The target is the DCD domain of the soybean (Glycine max) protein NRP-A: ETIGGYIFVCNNDTMAENLQRQLFGLPPRYRDSVRTITPGLPIFLYNYSTHQLHGIFEAASFGGSNIDPTAWEDKKCPGESRFPAQVQVITRKVCEPLEEDSFRPILHHYDGPKFRLELSVPEALSLLDIFAN

The starting nanobody, numbered sequentially along its chain: EVQLVESGGGVVQPGRSLRLSCAASGFTISDYDMHWVRQAPGKGLEWIGNILSSGRTRYNPSLKSLVTISRDDSTNTLYLQMNSLRAEDTAIYYCARSFFSDDALDYWGKGTLVTVSS

Modelled complex:
């Protein structure tokens, strides 16, 4: 199944490390879906603390597990990342962050505030259009 | 170092109310989703509810009318208010943190025991 893009998640505690490392990471349960990421795929970064979506990034690698196992290392389990579902990224275009109300209608929502991080092609194109404006 | 320390447990009579606290250190609680979970003697874990980073709360439907979760960001403290306590509410009560997903509770407190007994 072809995906159109992927949203990674950070908070105020982790955002700087995501950007500094140019490496985005998600908890272990996302390993399988993140492995579907191929180089060039549109990537976005959602800050859970601010409710803003940052972009536009793109995958600089295939998605994988523990690309950098020292990133967000678990002190109780040295050598193991707390966010092992990872992808290297580059910035495609520096855009103003989007507020959640502007991009929420595009996304597939589950029960409550959660939304699907794996984007269909139409969803990814719609997000790219919003960032272009 | 991330730490979660629950307090406020003890022996309480049926029908009374009790407020539990969870003091968080090593992180800002408003950056995460915070949860209350309990385990009655000999039973599995029962999710009570959470408060999301946004401040929105969600509750286990079976407990919705009996509990309220709140957060004081200035003291970095999570609260669980329980009303009309019954013997079946006897349990160890834990607070826990998730990044943004209920399935990934990455840090837990040691728990505080609540015993509802006449």
């Amino acid at each position: 199944e072809t995906i159109g893009g992927y949203i990674f998640v950070c908070n105020n505690d982790t955002m700087a490390e995501n950007l500094q490392r140019q490496l985005f990471g998600l908890p272990p349960r996302y390993r399988d879906s993140v492995r579907t990421i191929t180089p060039g795929l549109p990537i976005f970064l959602y800050n859970y603390s601010t409710h803003q979506l940052h972009g536009i990034f793109e995958a600089a690698s295939f998605g994988g597990s523990n690309i950098d196992p020292t990133a967000w290392e678990d002190k109780k389990c040295p050598g193991e990342s707390r966010f092992p579902a990872q992808v290297q990224v580059i910035t495609r275009k520096v855009c103003e962050p989007l507020e959640e109300d502007s991009f929420r209608p595009i996304l597939h929502h589950y029960d409550g505030p959660k939304f699907r991080l794996e984007l269909s092609v139409p969803e990814a194109l719609s997000l790219l259009d919003i960032f272009a404006n | 170092e991330v730490q979660l320390v629950e307090s406020g447990g003890g022996v309480v009579q049926p029908g009374r109310s009790l407020r539990l606290s969870c003091a968080a250190s090593g992180f800002t609680i408003s950056d995460y989703d915070m949860h209350w979970v309990r385990q009655a003697p000999g039973k599995g874990l029962e999710w009570i509810g959470n408060i999301l980073s946004s401040g929105r709360t969600r509750y286990n439907p079976s407990l919705k009318s009996l509990v309220t979760i709140s957060r004081d960001d200035s003291t970095n403290t999570l609260y669980l208010q329980m009303n009309s306590l019954r013997a079946e509410d006897t349990a160890i009560y834990y607070c826990a943190r998730s990044f943004f997903s209920d399935d990934a509770l990455d840090y837990w407190g040691k728990g505080t025991l609540v015993t509802v007994s006449s």

Structures and outcomes here are all computed, so read every effect on binding as a prediction.

Start with R97→M in the binder's CDR3, where the arginine sits close to another positive charge, target R82. The model suggests that this mutation leaves affinity far lower than before, with no reliable binding pose. Removing a like charge ought to help, so the contacts don't explain the loss; R97 may support the shape of its loop.

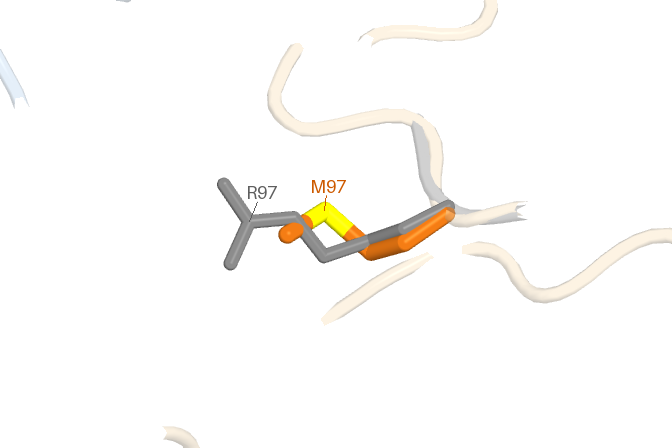
R97→M, with the old binder laid onto the new pose, the old side chain gray and the new one orange; target residues, blue elsewhere, are too distant to draw. In every panel, a dashed line is a polar contact in that particular model; the discussion ignores those that don't recur across predictions.

Next is S30→R/F100→P/S101→Y. Binder S30 in CDR1 has no steady contact. In CDR3, F100 rests against target V9, P27, Y30, Y48 and L117, while S101 grazes target K114. Benchmarked against the parent sequence, this mutant ranks far higher for predicted binding and becomes the new parent.

R30 has no steady partner here and P100 keeps only target Y48, but Y101 nestles among target V9, Y30, Y48, K114 and L117. It also hydrogen-bonds to the backbone of target F115, and through its own backbone to Y30. Elsewhere, binder D33 gains a salt bridge to target K114, binder R56 meets target P113, and binder D31 nears the like-charged target D13. Plausibly proline shapes the loop while tyrosine takes over the hydrophobic patch, though the mutations' contributions can't be separated.

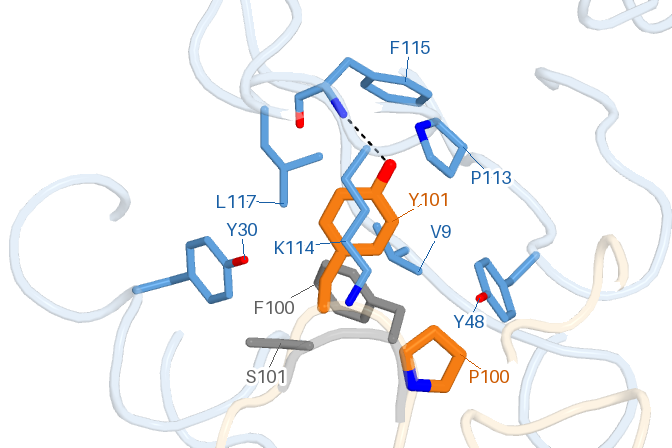
S101→Y and F100→P with target V9, Y30, Y48, P113, K114, F115 and L117.

Y101→V swaps that tyrosine, with its packing and hydrogen bonds, for a small branched residue. The thing to know about this mutation is that it is predicted to weaken the interaction severely. No dependable pose emerges, probably because valine is too short to fill the space the ring occupies.

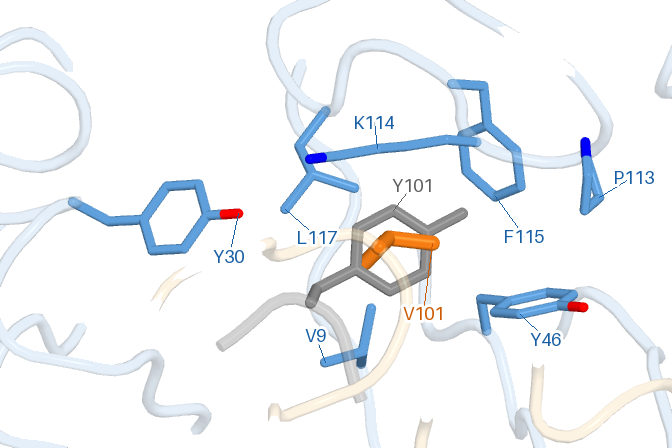
Y101→V with target V9, Y30, Y46, P113, K114, F115 and L117.

F99→L changes a CDR3 ring that lies against target C10 and F83. Modelled affinity ends up far below the parent's, and the binder can't be placed with confidence. Leucine is hydrophobic too, so the site seems to need phenylalanine's size or flat shape.

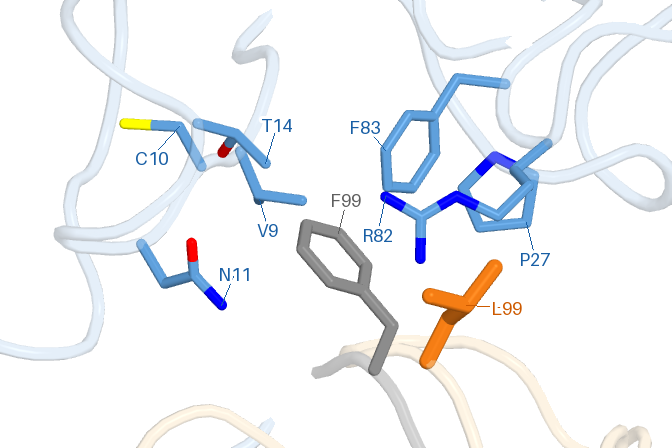
F99→L with target V9, C10, N11, T14, P27, R82 and F83.

In CDR2, R58→K replaces an arginine that has no steady target contact in the parent sequence. The mutant ranks slightly higher for predicted binding and is carried forward. K58 just brushes target D111, and the backbone of binder Y101 gains a hydrogen bond to target R29. Lysine suits an acidic neighbor, but so does arginine, so I wouldn't read much into that contact.

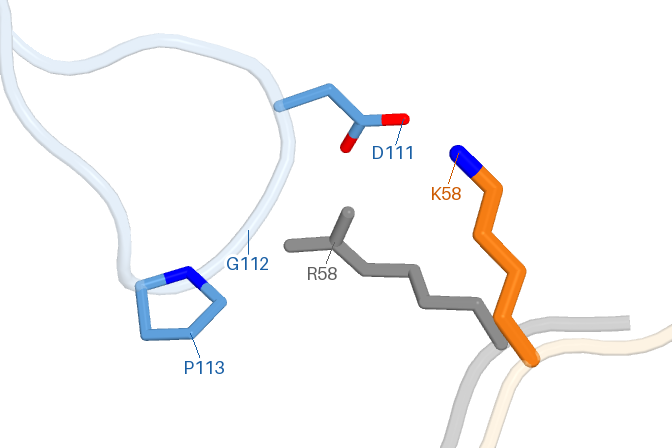
R58→K with target D111, G112 and P113.

R56→Q removes the charge from a CDR2 residue that leans on target P113. This is predicted to leave the interaction essentially alone, and the parent keeps R56. Glutamine still reaches P113, and binder F99 picks up target T14. Packing against the proline apparently needs no positive charge.

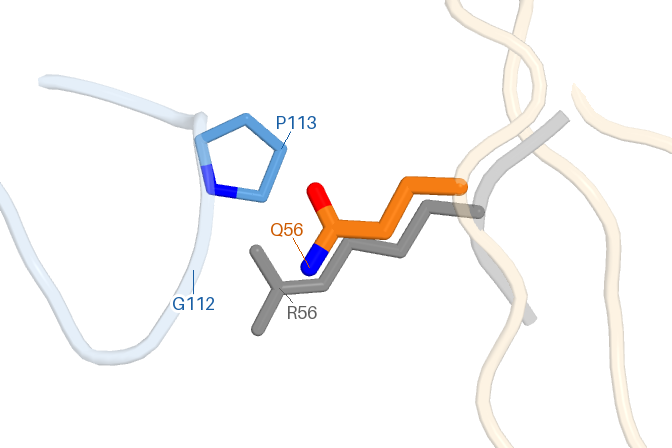
R56→Q with target G112 and P113.

D31→K/Y101→W/D103→A spans CDR1 and CDR3. Binder D31 touches target N11, hydrogen-bonds to N11 and S49, and sits near D13. Binder Y101 fills the patch around target V9, Y48 and L117, and binder D103 forms a salt bridge with target R29. The model suggests that the combination leaves affinity far lower than before. There is no trustworthy pose to inspect. The charge reversal, the larger ring or the lost salt bridge could each contribute, and this mutant can't tell them apart.

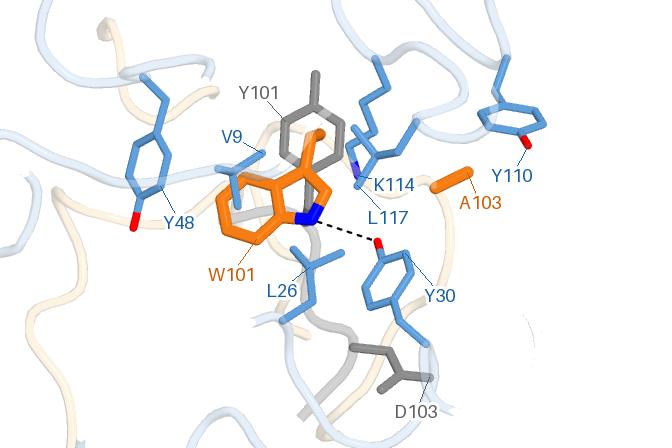
Y101→W and D103→A with target V9, L26, Y30, Y48, Y110, K114 and L117.

L52→E puts an acid in CDR2 where leucine contacts target P113. Benchmarked against the parent sequence, it ranks about equally for predicted binding and isn't kept. E52 forms a salt bridge with target K114, while binder R56 gains a salt bridge and hydrogen bond with target D111 and touches G112. Meanwhile, binder D31 loses its packing against target N11, and binder Y101 its hydrogen bond to target R29. The gains and losses may simply cancel.

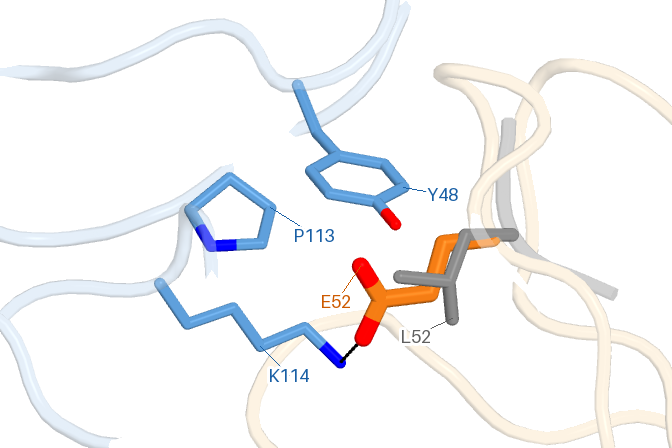
L52→E with target Y48, P113 and K114.

L52→M trades the same leucine on target P113 for a longer, more flexible hydrophobic side chain. The interaction is expected to stay much as it is, so L52 remains. Methionine reaches both P113 and K114 on the target, and binder S53 gains a hydrogen bond to target H51. With leucine, glutamate and methionine ranking alike, this looks like a tolerant position.

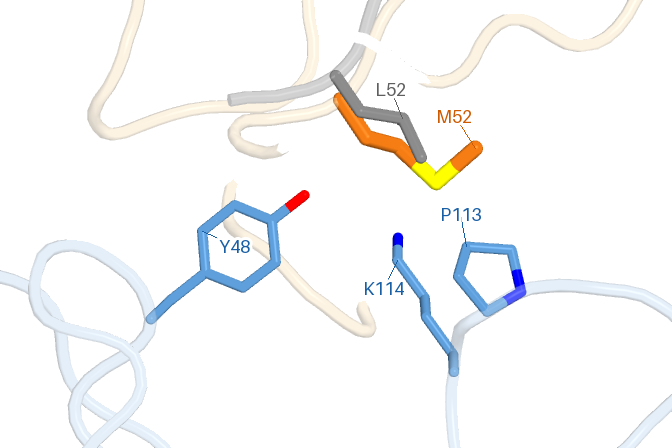
L52→M with target Y48, P113 and K114.

Now take D31→S/Y32→G/S53→F. In CDR1, D31 engages target N11 and S49, and Y32 rests on and hydrogen-bonds to target D13. In CDR2, S53 sits against target Y48. The model puts affinity far lower than before and finds no convincing pose. Glycine removes the side chain that meets D13, phenylalanine could crowd Y48, and serine may not replace the aspartate, but none can be singled out.

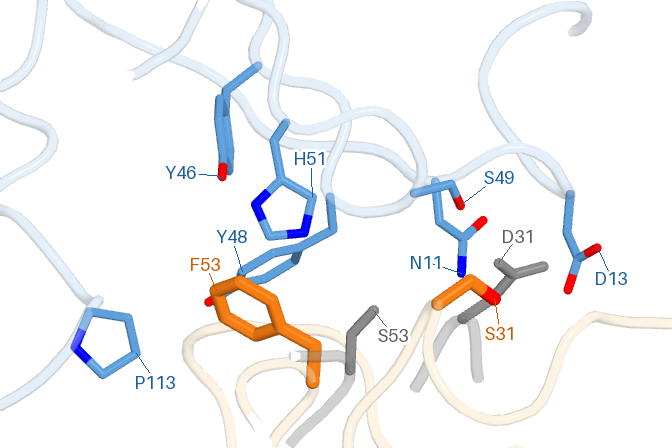
D31→S and S53→F with target N11, D13, Y46, Y48, S49, H51 and P113.

F99→D puts a carboxylate in place of the ring that, in the current parent, contacts target V9, C10, P27 and F83. Against that parent, the mutant ranks far lower for predicted binding, and its placement is uncertain. Burying a charge among nonpolar residues is probably costly, and as with leucine, the aromatic ring is gone.

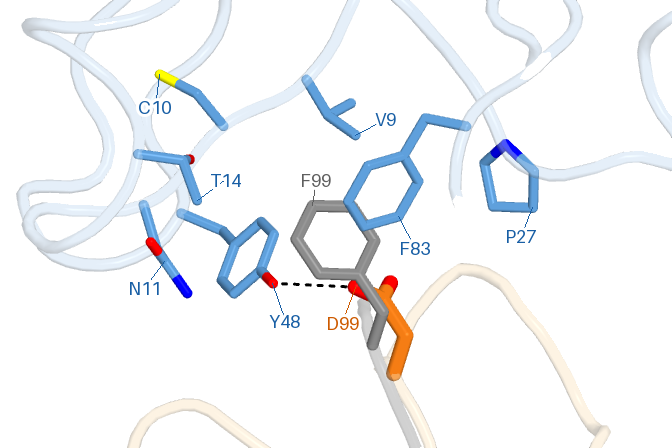
F99→D with target V9, C10, N11, T14, P27, Y48 and F83.

R97→Q gives a neutral, polar replacement to the binder arginine near target R82. The thing to know here is that it weakens the predicted interaction. Q97 only skims R82, binder D106 gains a salt bridge with R82, and binder Y101 reaches target Y46. These favorable-looking contacts don't account for the drop. Since methionine also loses, a structural role for R97 within the binder is a reasonable guess.

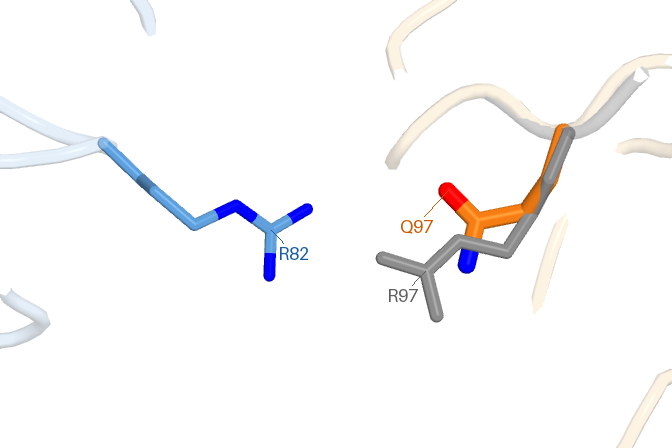
R97→Q with target R82.

D106→E lengthens a CDR3 acid that makes only glancing contact with target R82. The model suggests that this leaves affinity lower than before. E106 does form a salt bridge with R82, and binder Y101 gains target Y46. However, binder D33 loses its salt bridge to target K114, and Y101 its hydrogen bond to target R29. The longer side chain may shift the binder, gaining one ion pair at the expense of more useful contacts.

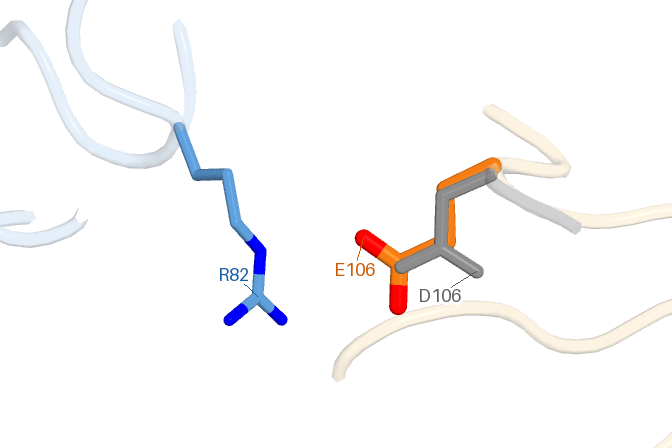
D106→E with target R82.

D31→A/R97→D/D102→F alters the binder aspartate at target N11 and S49, the arginine near target R82, and a CDR3 aspartate lying against target P27. Compared with the parent sequence, this mutant ranks far lower for predicted binding, with no reliable pose. An acid facing R82 looks attractive on paper, yet the result matches the other losses of R97. The accompanying mutations could also be responsible.

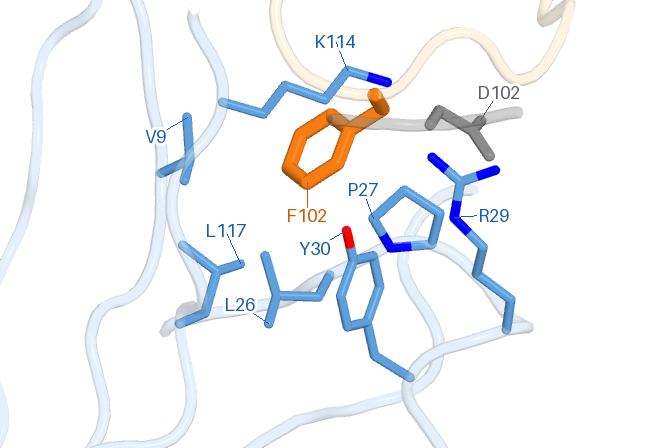
D102→F with target V9, L26, P27, R29, Y30, K114 and L117.

Y32→R replaces the CDR1 tyrosine that touches and hydrogen-bonds to target D13. It is predicted to weaken the interaction sharply. Arginine could in principle pair with D13, but no credible pose supports that. The tyrosine's shape and hydrogen-bond geometry likely matter more than a complementary charge.

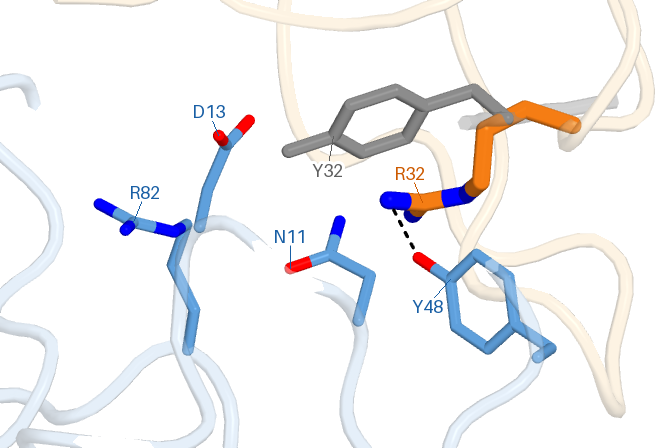
Y32→R with target N11, D13, Y48 and R82.

Y101→W alone enlarges the CDR3 residue that sits against target V9, Y48, K114 and L117 and hydrogen-bonds to target R29, Y30 and F115. The model suggests that it leaves affinity higher than before, and the mutation is kept. W101 retains those contacts and adds packing against target Y30, Y46 and F115. Binder F99 gains target N11, binder P100 gains target V9, and the backbone of binder D106 hydrogen-bonds to target K76.

The indole probably fills the patch more completely, which fits tryptophan ranking above tyrosine and valine far below. It also suggests that the loss with D31→K/Y101→W/D103→A comes from the other mutations or from the combination.

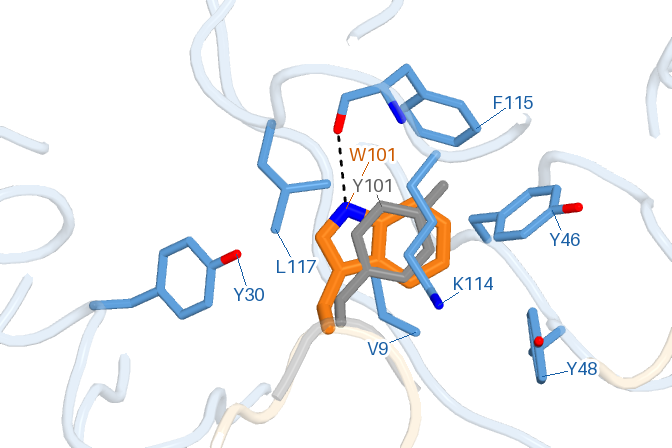
Y101→W with target V9, Y30, Y46, Y48, K114, F115 and L117.

The best design overall carries S30→R/R58→K/F100→P/S101→W. It ranks far above the start for predicted binding, with a confidently modelled interface: EVQLVESGGGVVQPGRSLRLSCAASGFTIRDYDMHWVRQAPGKGLEWIGNILSSGRTKYNPSLKSLVTISRDDSTNTLYLQMNSLRAEDTAIYYCARSFPWDDALDYWGKGTLVTVSS

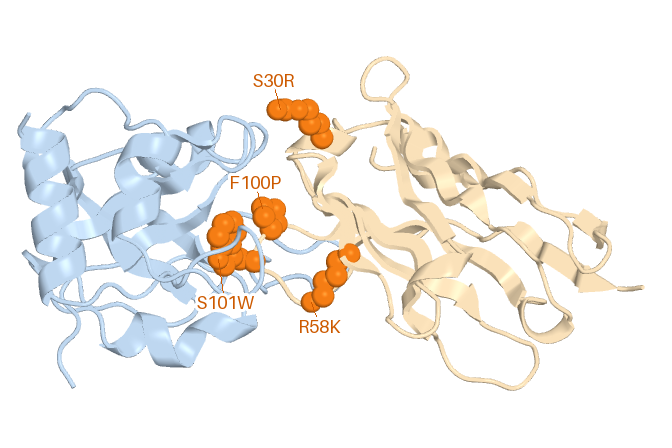
The final complex, with the target pale blue, the binder pale orange and side chains that differ from the start as orange spheres.

For this target, the predictions favor an aromatic CDR3 core: tryptophan at binder position 101, filling the patch around target V9, Y30, Y46, Y48 and L117, and phenylalanine at 99 against target C10 and F83. Proline fits between them, though it is never tested alone. Around that core, they favor keeping binder Y32 on target D13, and binder R97 despite its like-charged neighbor. The best design also keeps binder D31 at target N11 and S49, D33 at target Y48 and K114, and D103 at target R29, although the evidence for each is indirect.

Binder positions 52 and 56 tolerate the substitutions tried, and lysine has a slight edge at 58. The predictions argue against smaller or charged residues at 99, a small residue at 101, replacing R97, and changing Y32 or D106 just to chase a salt bridge.